A nanobody against the chemotaxis protein CheW, mutation by mutation

Target, CheW from Zooshikella (possibly one domain of it): MDKQYLCFHLNGEYFVHSVSSIREVMPYLEPTPVPGSPDIVEGVLNIRGNVVSIISAQKLFNLNKSQTSVDSCIIIFDSQSDLYGLSVDAVDEIVTFNQSKMHVSEAENDLSKSPFIRGTVKHSKGLLIIVDFMNLLVIEQNTLRGG
Binder, the starting nanobody of 126 residues: QVQLQESGGGLVAAGGSLRLSCAASGNTRSIFQMGWYRQAPGKERELVASITRIGSTYYADSVKGRFTISRDNAKNTVYLAMASLKPEDTAVYYCAAMDFKLKPPELLKEEDYDYWGQGTQVTVSS

Co-folded model of the target and the binder:
């Protein structure tokens, strides 16, 4: 069964995430830092009355090389209990592929060892790295509460 | 608040070439996709080509291989290079733009475009 994924860029690589948990994509805005927050948390933004924590995807993957640019974006994820944002280098478009075409054999890559990496798929756009950030809110909540 | 201004339309002989420009102003950072529609006399408006903010393109089958969409991010301008023009390409060409939509490009419809220019006439003589 074909599913839809949002394609985005980190450090020159194409990443995809299922659209089912994505509420919106917006141009990057500088978040307000929160004292005492973890390094991966850039800060917070008020998005139509909701205070939303903004997490750096680059720092989440320990990639520290990219500068914020005019192409930088925030992907807003909607979990059952809260909203959070993920800052990325750029957002491209929605792509469609069947999950059965995914390859999970890239265990020797540092990115493939991440708890968020699900696999890769070859697509007309190139090699796409499939990620699932749905556990990210749990990790972020525990980190913010000291847990 | 995005404003779009087309230019570059005109009269051209069959087999000729023409380049349309669309300059965007206002809150242009909110634009994720721009494109060109056209409307021939007595016909419905149809998508010609579109381009995302990082350069992914889509073309209607009737123009593939003859038309090229491109963008200049520094000028907030999108171009449509039209080659091998045919009388059937005669139409008013409209620039259009949209905020990000959670749809694949091939499923985007006219109703998804948020901002429209006034149009520029392209006439291809036989």
């Amino acid at each position: 069964m074909d599913k839809q994924y949002l394609c985005f860029h980190l450090n020159g690589e194409y990443f995809v995430h299922s659209v089912s948990s994505i509420r919106e994509v917006m141009p990057y805005l500088e978040p307000t830092p929160v004292p005492g927050s973890p390094d991966i948390v850039e800060g917070v933004l008020n998005i139509r009355g909701n205070v939303v924590s903004i997490i750096s995807a680059q720092k989440l993957f320990n990639l520290n090389k990219s500068q914020t640019s005019v192409d930088s974006c925030i992907i807003i994820f909607d979990s059952q209990s809260d909203l959070y944002g993920l800052s990325v280098d750029a957002v491209d478009e929605i792509v469609t592929f069947n999950q059965s075409k995914m390859h999970v054999s890239e265990a020797e890559n540092d990115l493939s060892k991440s708890p968020f990496i699900r696999g890769t798929v070859k697509h007309s756009k190139g090699l796409l790295i499939i990620v699932d950030f749905m556990n990210l809110l749990v990790i972020e909540q525990n980190t913010l509460r000291g847990g | 608040q995005v404003q779009l201004q087309e230019s570059g339309g005109g009269l051209v002989a069959a087999g000729g070439s023409l380049r349309l420009s669309c300059a965007a102003s206002g809150n242009t950072r909110s634009i994720f996709q721009m494109g060109w529609y056209r409307q021939a006399p007595g016909k419905e408006r149809e998508l010609v080509a579109s381009i995302t903010r990082i350069g992914s393109t889509y073309y209607a089958d009737s123009v593939k291989g003859r038309f090229t969409i491109s963008r200049d991010n520094a000028k907030n301008t999108v171009y449509l290079a039209m080659a091998s023009l045919k009388p059937e390409d005669t139409a008013v060409y409209y620039c259009a733009a949209m905020d990000f939509k959670l749809k694949p490009p091939e499923l985007l419809k006219e109703e998804d475009y948020d901002y429209w220019g006034q149009g520029t006439q392209v006439t291809v003589s036989s």

CheW is an adaptor that links bacterial chemoreceptors to the kinase CheA. Residues are numbered sequentially along each chain as shown, not by an antibody scheme. Every structure and every binding outcome here is a computed prediction; nothing has been measured.

The site on the target is mostly strand, with some loop. It mixes greasy residues (Leu6, Ile22, Val25, Val70, Ala90, Val91, Ile94) with charged ones (Asp71, Asp92, Glu93, Lys125). In the starting model, the binder's CDR1 places Phe32 against the target's Val25, Pro27 and Cys73, while Arg29 hydrogen-bonds to the backbone of Tyr28. In CDR2, Thr52 and Ser56 hydrogen-bond to Asp92, Ser56 also to Lys125, and Arg53 to the backbone of Val70; Ile54 lies against His9 and Asp92. In CDR3, Phe100 covers Leu6, Val25, Val91 and Ile94, Pro104 sits on Gln4 and Ile94, and Pro105 on Glu93. Each variant below is compared with the baseline, meaning the best design so far.

What happens to binding in the R53I/S56R variant?
Result: It likely goes down, and by a lot. Both mutations are in CDR2. Arg53 gives up its hydrogen bond to the target's Val70 backbone, and Ser56 its bonds to Asp92 and Lys125. The model finds no dependable placement for the new side chains. One plausible reason is that Arg56 brings a positive charge close to Lys125. The baseline is unchanged.

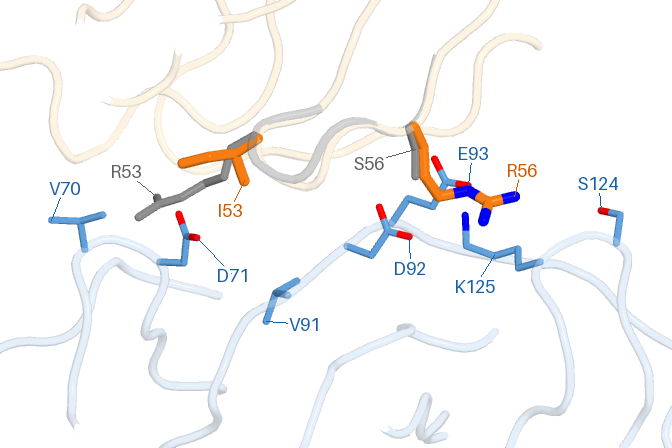
R53I and S56R laid onto the earlier design's pose, near the target's Val70, Asp71, Asp92 and Lys125, with the old side chains gray, the new ones orange and target residues blue. Each close-up shows one of several predicted models, with close polar atoms joined by dashes; a bond that most other predictions lack is treated as absent in the text.

Should I prioritize F32L/I54H/S56R/F100N when choosing which binders to make?
Result: No, deprioritize it; predicted binding falls sharply. Phe32 and Phe100 are the binder's two aromatic contacts with the target's greasy surface, around Val25 and Val91. Asn100 is small and polar, so it probably suits that surface poorly. With four mutations at once and no reliable modelled interface, the blame can't be divided. The baseline stays.

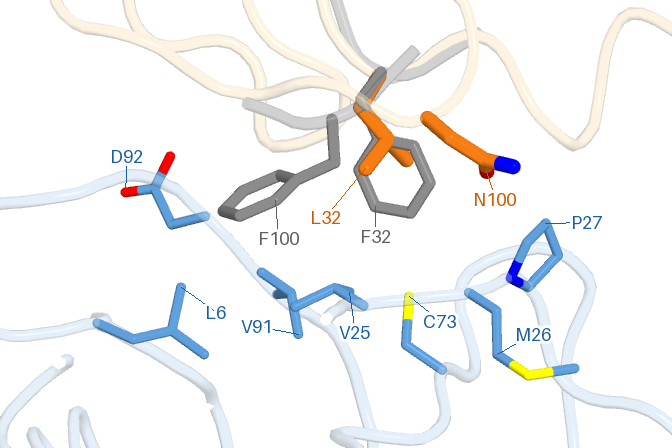
F32L and F100N laid onto the earlier design's pose, near the target's Leu6, Val25, Pro27, Cys73 and Val91.

Hey, R29H/T52S/F100W/K101R: good idea or bad idea for binding?
Result: Bad idea; binding is predicted to drop a long way. In the baseline, Arg29 bonds to the target's Tyr28 backbone, Thr52 bonds to Asp92, and Phe100 covers Leu6, Val25, Val91 and Ile94. Lys101 only grazes Ile94. Trp100 stays aromatic but is larger than Phe, and may be too bulky here. The other three mutations could share the blame, and none is carried forward.

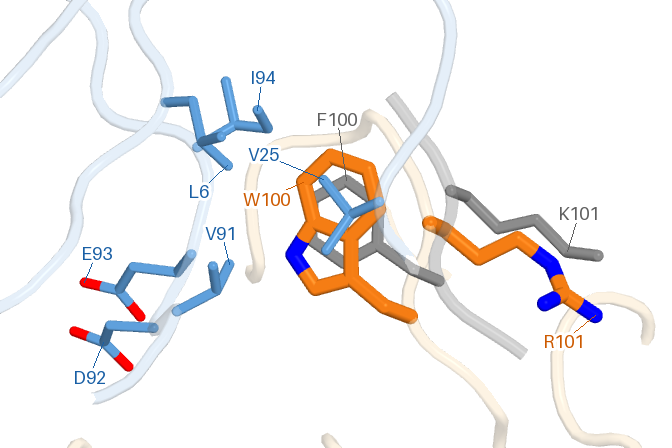
F100W and K101R near the target's Leu6, Val25, Val91, Asp92, Glu93 and Ile94.

What happens to binding in the F32Q/I54L/M98N/K103I variant?
Result: It likely goes down. Gln32 replaces the aromatic ring that Phe32 rests on the target's Val25, Pro27 and Cys73, which may be part of the cost. Ile54 touches His9 and Asp92, Lys103 merely brushes Ile94, and Met98 has no lasting target contact. The new interface is not modelled with confidence, so the four effects stay tangled. The baseline holds.

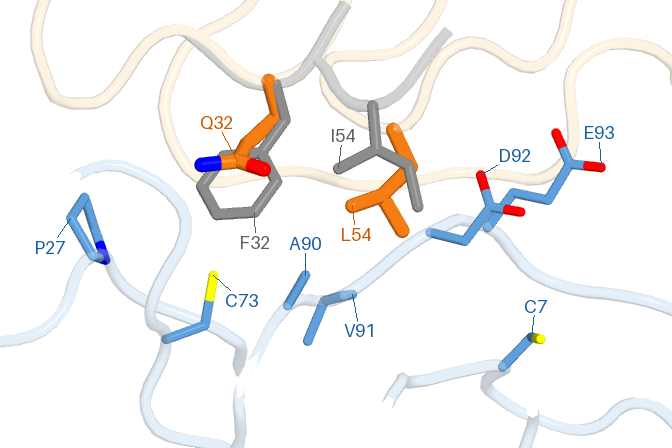
F32Q and I54L laid onto the earlier design's pose, near the target's Pro27, Cys73, Ala90, Val91 and Asp92.

Should I prioritize R29N when choosing which binders to make?
Result: No, deprioritize it; predicted binding falls heavily. This mutation stands alone, so the drop belongs to it. Arg29, in CDR1, hydrogen-bonds to the backbone of the target's Tyr28. Asn is shorter and uncharged, and probably can't make up for that bond. The baseline keeps Arg29.

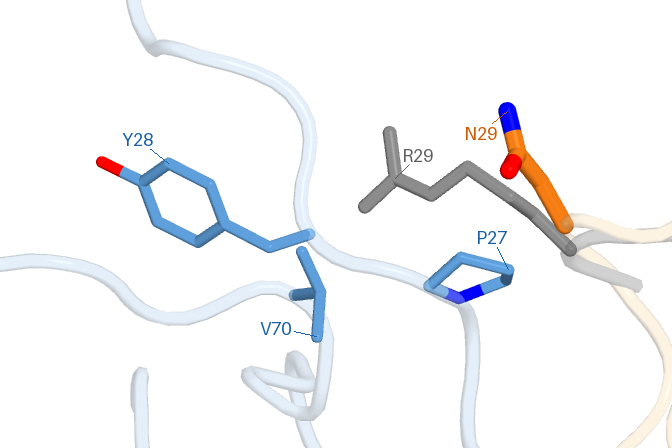
R29N near the target's Pro27, Tyr28 and Val70.

Hey, S56E/L102R: good idea or bad idea for binding?
Result: Bad idea; binding is expected to drop steeply. Ser56 bonds to both Asp92 and Lys125 on the target, and Glu56 would set a negative charge beside Asp92, a likely source of repulsion. Leu102, in CDR3, lightly touches Gln4, Ile22, Arg23 and Ile94, where Arg102 adds a second new charge. Neither mutation is tested alone here, and neither is kept.

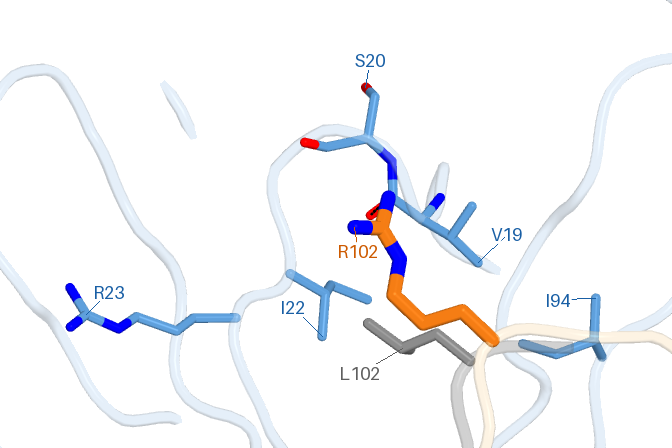
L102R near the target's Val19, Ser20, Ile22, Arg23 and Ile94.

What happens to binding in the I54L/Y58N variant?
Result: It likely goes up. Leu54 keeps the size and greasiness of Ile but is modelled against the target's Asp71, Ala90 and Asp92 instead of His9 and Asp92. Residue 58 has no steady target contact before or after. Ser56 loses its bond to Asp92, so the gain isn't free, and the two mutations can't be credited separately. The baseline now carries Leu54 and Asn58.

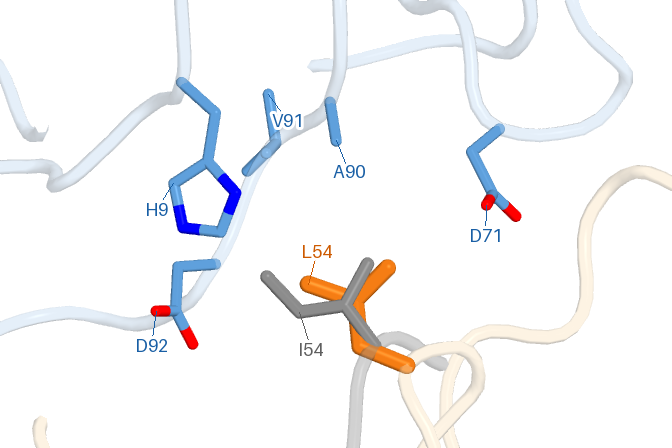
I54L near the target's His9, Asp71, Ala90, Val91 and Asp92.

Should I prioritize D99P when choosing which binders to make?
Result: Yes, prioritize it; predicted binding rises. Residue 99, in CDR3, touches no target residue steadily in either form, so any benefit is indirect. Its neighbor Phe100 gains a contact with the target's Glu93. Losing a negative charge may also help against a site that contains Asp92 and Glu93, though the contacts don't prove it. Pro99 joins the baseline.

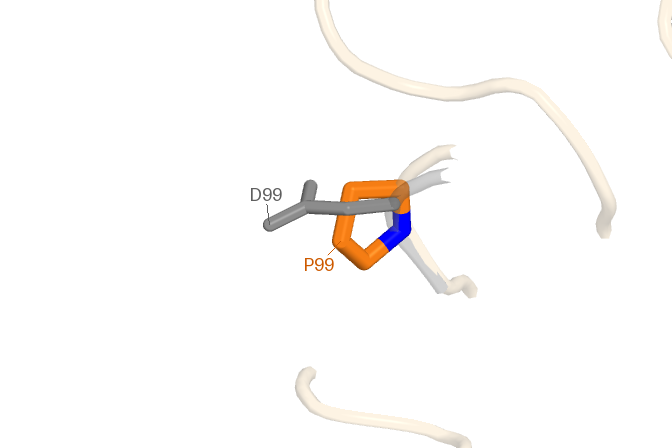
D99P, with no target residue close enough to be drawn.

Hey, R29N on this newer baseline: good idea or bad idea for binding?
Result: Bad idea; binding is predicted to drop. Arg29 now touches the target's Pro27 as well as bonding to the Tyr28 backbone. Asn29 keeps the Pro27 contact but loses the bond, and that loss is the likely cause. The baseline retains Arg29.

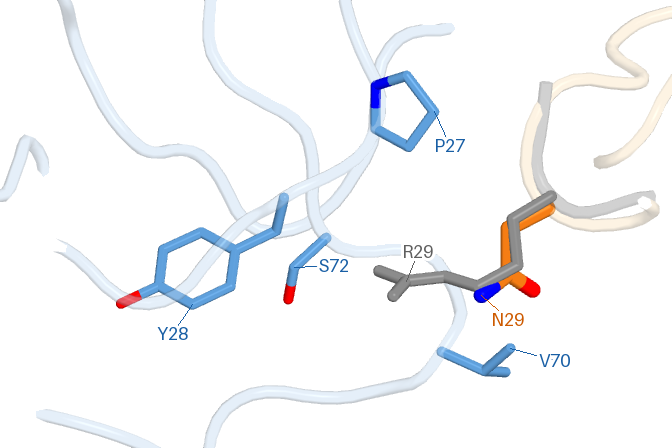
R29N near the target's Pro27, Tyr28, Val70 and Ser72.

What happens to binding in the R29N/K103I variant?
Result: It likely goes down. Asn29 again loses the bond to Tyr28, and now makes only faint contact with the target's Pro27 and Val70. Phe32 picks up Pro27, which doesn't seem to compensate. Residue 103 grazes Ile94 whether it is Lys or Ile. R29N alone already lowers predicted binding on this baseline, so the share due to K103I is unclear. Neither is adopted.

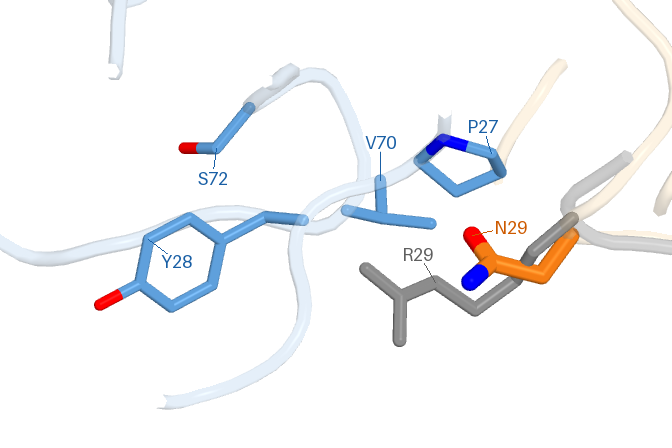
R29N near the target's Pro27, Tyr28, Val70 and Ser72.

Should I prioritize F32Y/L54P/F100V/P104V when choosing which binders to make?
Result: No, deprioritize it; predicted binding falls far. All four positions touch the target in the baseline: Phe32 on Val25 and Cys73, Leu54 on Ala90 and Asp92, Phe100 on the greasy strands and Glu93, Pro104 on Gln4 and Ile94. Val100 is smaller than Phe and probably covers less of that surface. No trustworthy interface emerges, and the four mutations can't be told apart. The baseline stands.

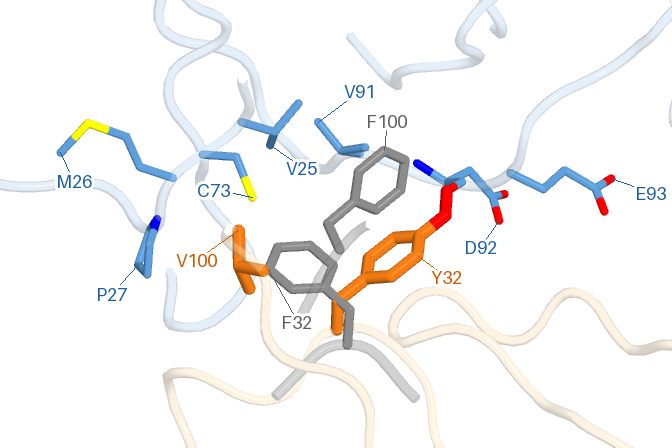
F32Y and F100V near the target's Val25, Pro27, Cys73, Val91, Asp92 and Glu93.

Hey, K103I/Y113W: good idea or bad idea for binding?
Result: Bad idea; binding is predicted to drop severely. The contacts don't explain it. Lys103 only skims the target's Ile94, and Tyr113, late in CDR3, has no steady target contact at all. The binding pose nevertheless becomes unreliable in the model. The baseline keeps Lys103 and Tyr113.

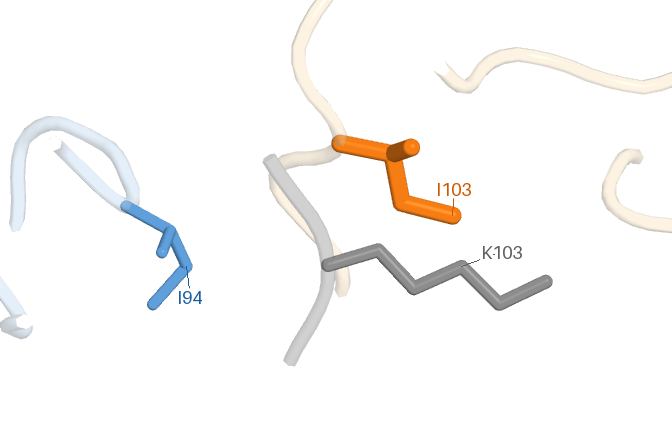
K103I laid onto the earlier design's pose, near the target's Ile94.

What happens to binding in the F32H/Q33T variant?
Result: It likely stays put. His32 leaves the target's Val25 and Cys73, touches Asp92, and hydrogen-bonds to the backbone of Val91 and Asp92. Thr52 and Ser56 also gain bonds to Asp92, and Ser56 one to Lys125. Against that, Arg53 loses its Val70 bond and Phe100 its Glu93 contact. Gains and losses seem to cancel. A tie changes nothing, so Phe32 and Gln33 remain.

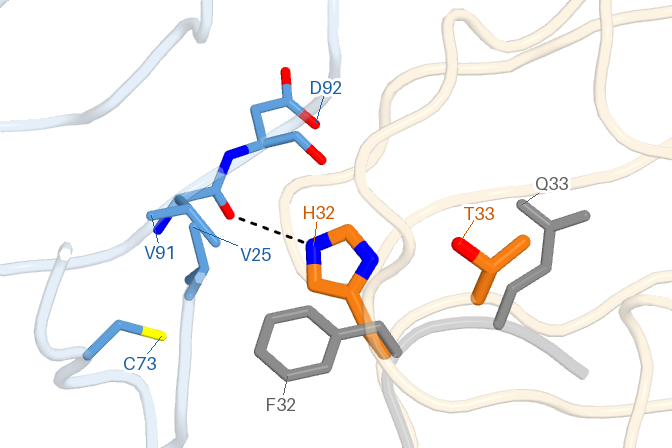
F32H and Q33T near the target's Val25, Cys73, Val91 and Asp92.

Should I prioritize R29Q/L54G when choosing which binders to make?
Result: No, deprioritize it; binding is predicted to fall. Gln29 keeps the target's Pro27 but not the Tyr28 bond. Gly54 has no side chain to rest on Ala90 and Asp92, which likely costs contact. Phe32 gains Met26 and Pro27, and Thr52 a bond to Asp92, yet Phe100 loses Glu93 and Leu102 loses Ile22. The two mutations share the result, and the baseline is unchanged.

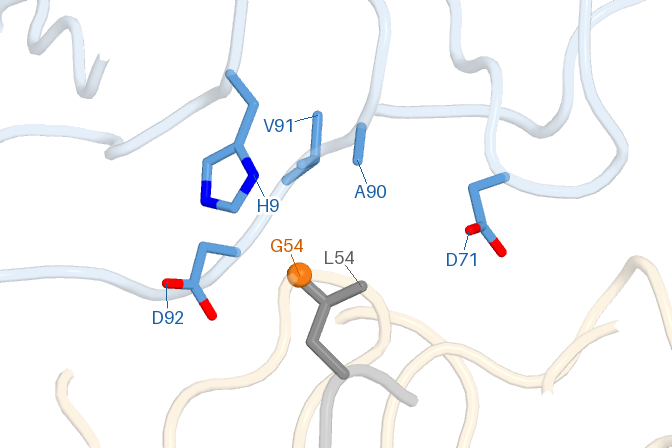
L54G near the target's His9, Asp71, Ala90, Val91 and Asp92.

Hey, Y113W by itself: good idea or bad idea for binding?
Result: Bad idea; a large drop in binding is predicted. Here the mutation is isolated, so on this baseline it is enough to spoil the modelled complex. Tyr113 doesn't touch the target steadily, so the contacts offer no explanation. Tyr113 stays in the baseline.

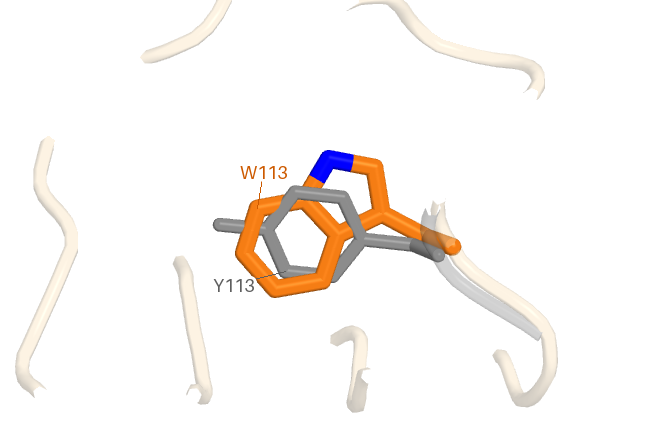
Y113W laid onto the earlier design's pose, with no target residue close enough to be drawn.

What happens to binding in the R29N/F32H/L107D/Y113W variant?
Result: It likely goes up. R29N and Y113W each lower predicted binding when made alone on this same baseline, so the combination behaves differently from its parts. Asn29 now rests on the target's Val70. His32 touches Val91 and Asp92 and bonds to the Asp92 backbone, a fit that may owe something to its being both polar and aromatic. Thr52 and Ser56 gain bonds to Asp92, while Arg53 loses Val70 and Phe100 loses Glu93 and Ile94. Residue 107 barely meets Gln4 in either form. All four mutations enter the baseline.

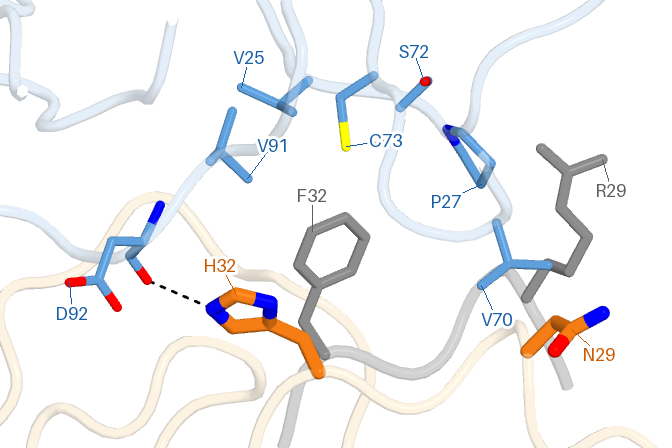
R29N and F32H near the target's Pro27, Val70, Cys73, Val91 and Asp92.

Should I prioritize S56D/L102V/P105S/D107H when choosing which binders to make?
Result: No, deprioritize it; predicted binding falls drastically. Ser56 bonds to the target's Asp92, and Asp56 would put like charges together, a likely penalty. Leu102 covers Ile22, Glu24 and Ile94, and Val is smaller. Pro105 and Asp107 make only light contacts. The modelled interface is lost, and no single mutation can be held responsible. The baseline stays.

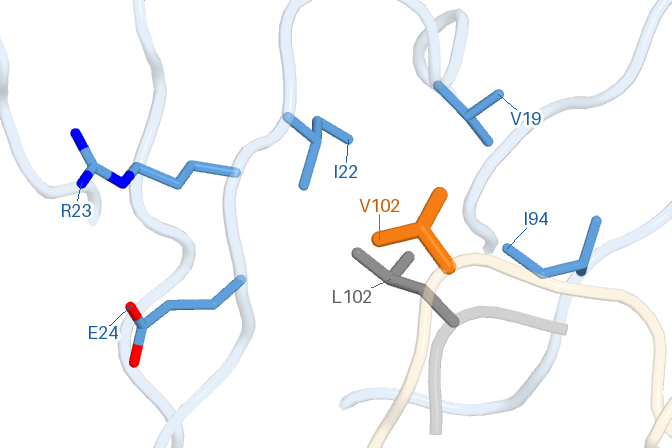
L102V near the target's Val19, Ile22, Arg23, Glu24 and Ile94.

Hey, K103I/P105Y: good idea or bad idea for binding?
Result: Good idea; affinity is predicted to rise. The contacts only partly account for it. Asn58 gains a hydrogen bond to the target's Glu93, but His32 loses Val91, Leu102 loses Ile22 and Pro104 loses Gln4. Ile103 still just grazes Ile94, and Tyr105 has no steady contact. The two mutations share the credit, and both are carried forward.

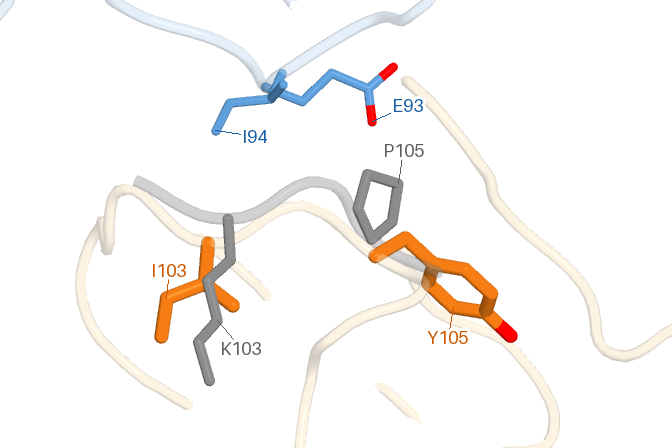
K103I and P105Y near the target's Glu93 and Ile94.

This last variant is the best design overall, and its predicted binding is far better than the starting nanobody's. It carries R29N, F32H, I54L, Y58N, D99P, K103I, P105Y, L107D and Y113W.
Final design: QVQLQESGGGLVAAGGSLRLSCAASGNTNSIHQMGWYRQAPGKERELVASITRLGSTNYADSVKGRFTISRDNAKNTVYLAMASLKPEDTAVYYCAAMPFKLIPYEDLKEEDWDYWGQGTQVTVSS

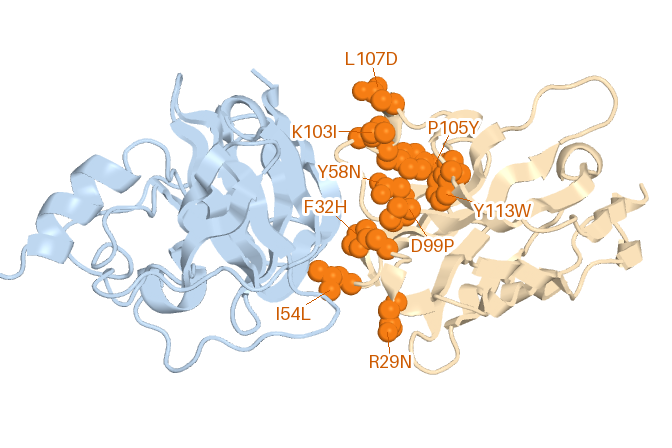
The whole final complex, with the target pale blue, the binder pale orange and the side chains that differ from the start shown as orange spheres.

What does this target want from a binder? The predictions favor a CDR2 that handles charge around Asp92. Thr52 and Ser56 both hydrogen-bond to it in the final model, Ser56 also reaches Lys125, Asn58 bonds to Glu93, and Arg53 forms a salt bridge with Asp71. Position 56 seems to want a small, neutral, polar residue: every variant with Arg, Glu or Asp there is predicted to do far worse, though always alongside other mutations. Position 54 favors a greasy side chain such as Leu, which lies on Ala90 and Asp92; the variants with Gly, Pro or His fare worse, again in company.

In CDR3, the predictions favor keeping Phe100 on Leu6, Val25 and Val91. Asn, Trp and Val there all appear in variants that fall far, none tested alone. Leu102 and Pro104 add greasy contact at Ile94, and replacing either is best avoided on this evidence. Pro99 is the clearest single gain, although it works without touching the target.

In CDR1, His32 suits the backbone of Asp92, but it is neutral in one pairing and part of a gain in another. Asn29 depends on context: alone it costs predicted binding twice, yet it sits in the final design against Val70. Trp113 shows the same dependence, so a mutation that fails alone may still be worth retesting in a changed background.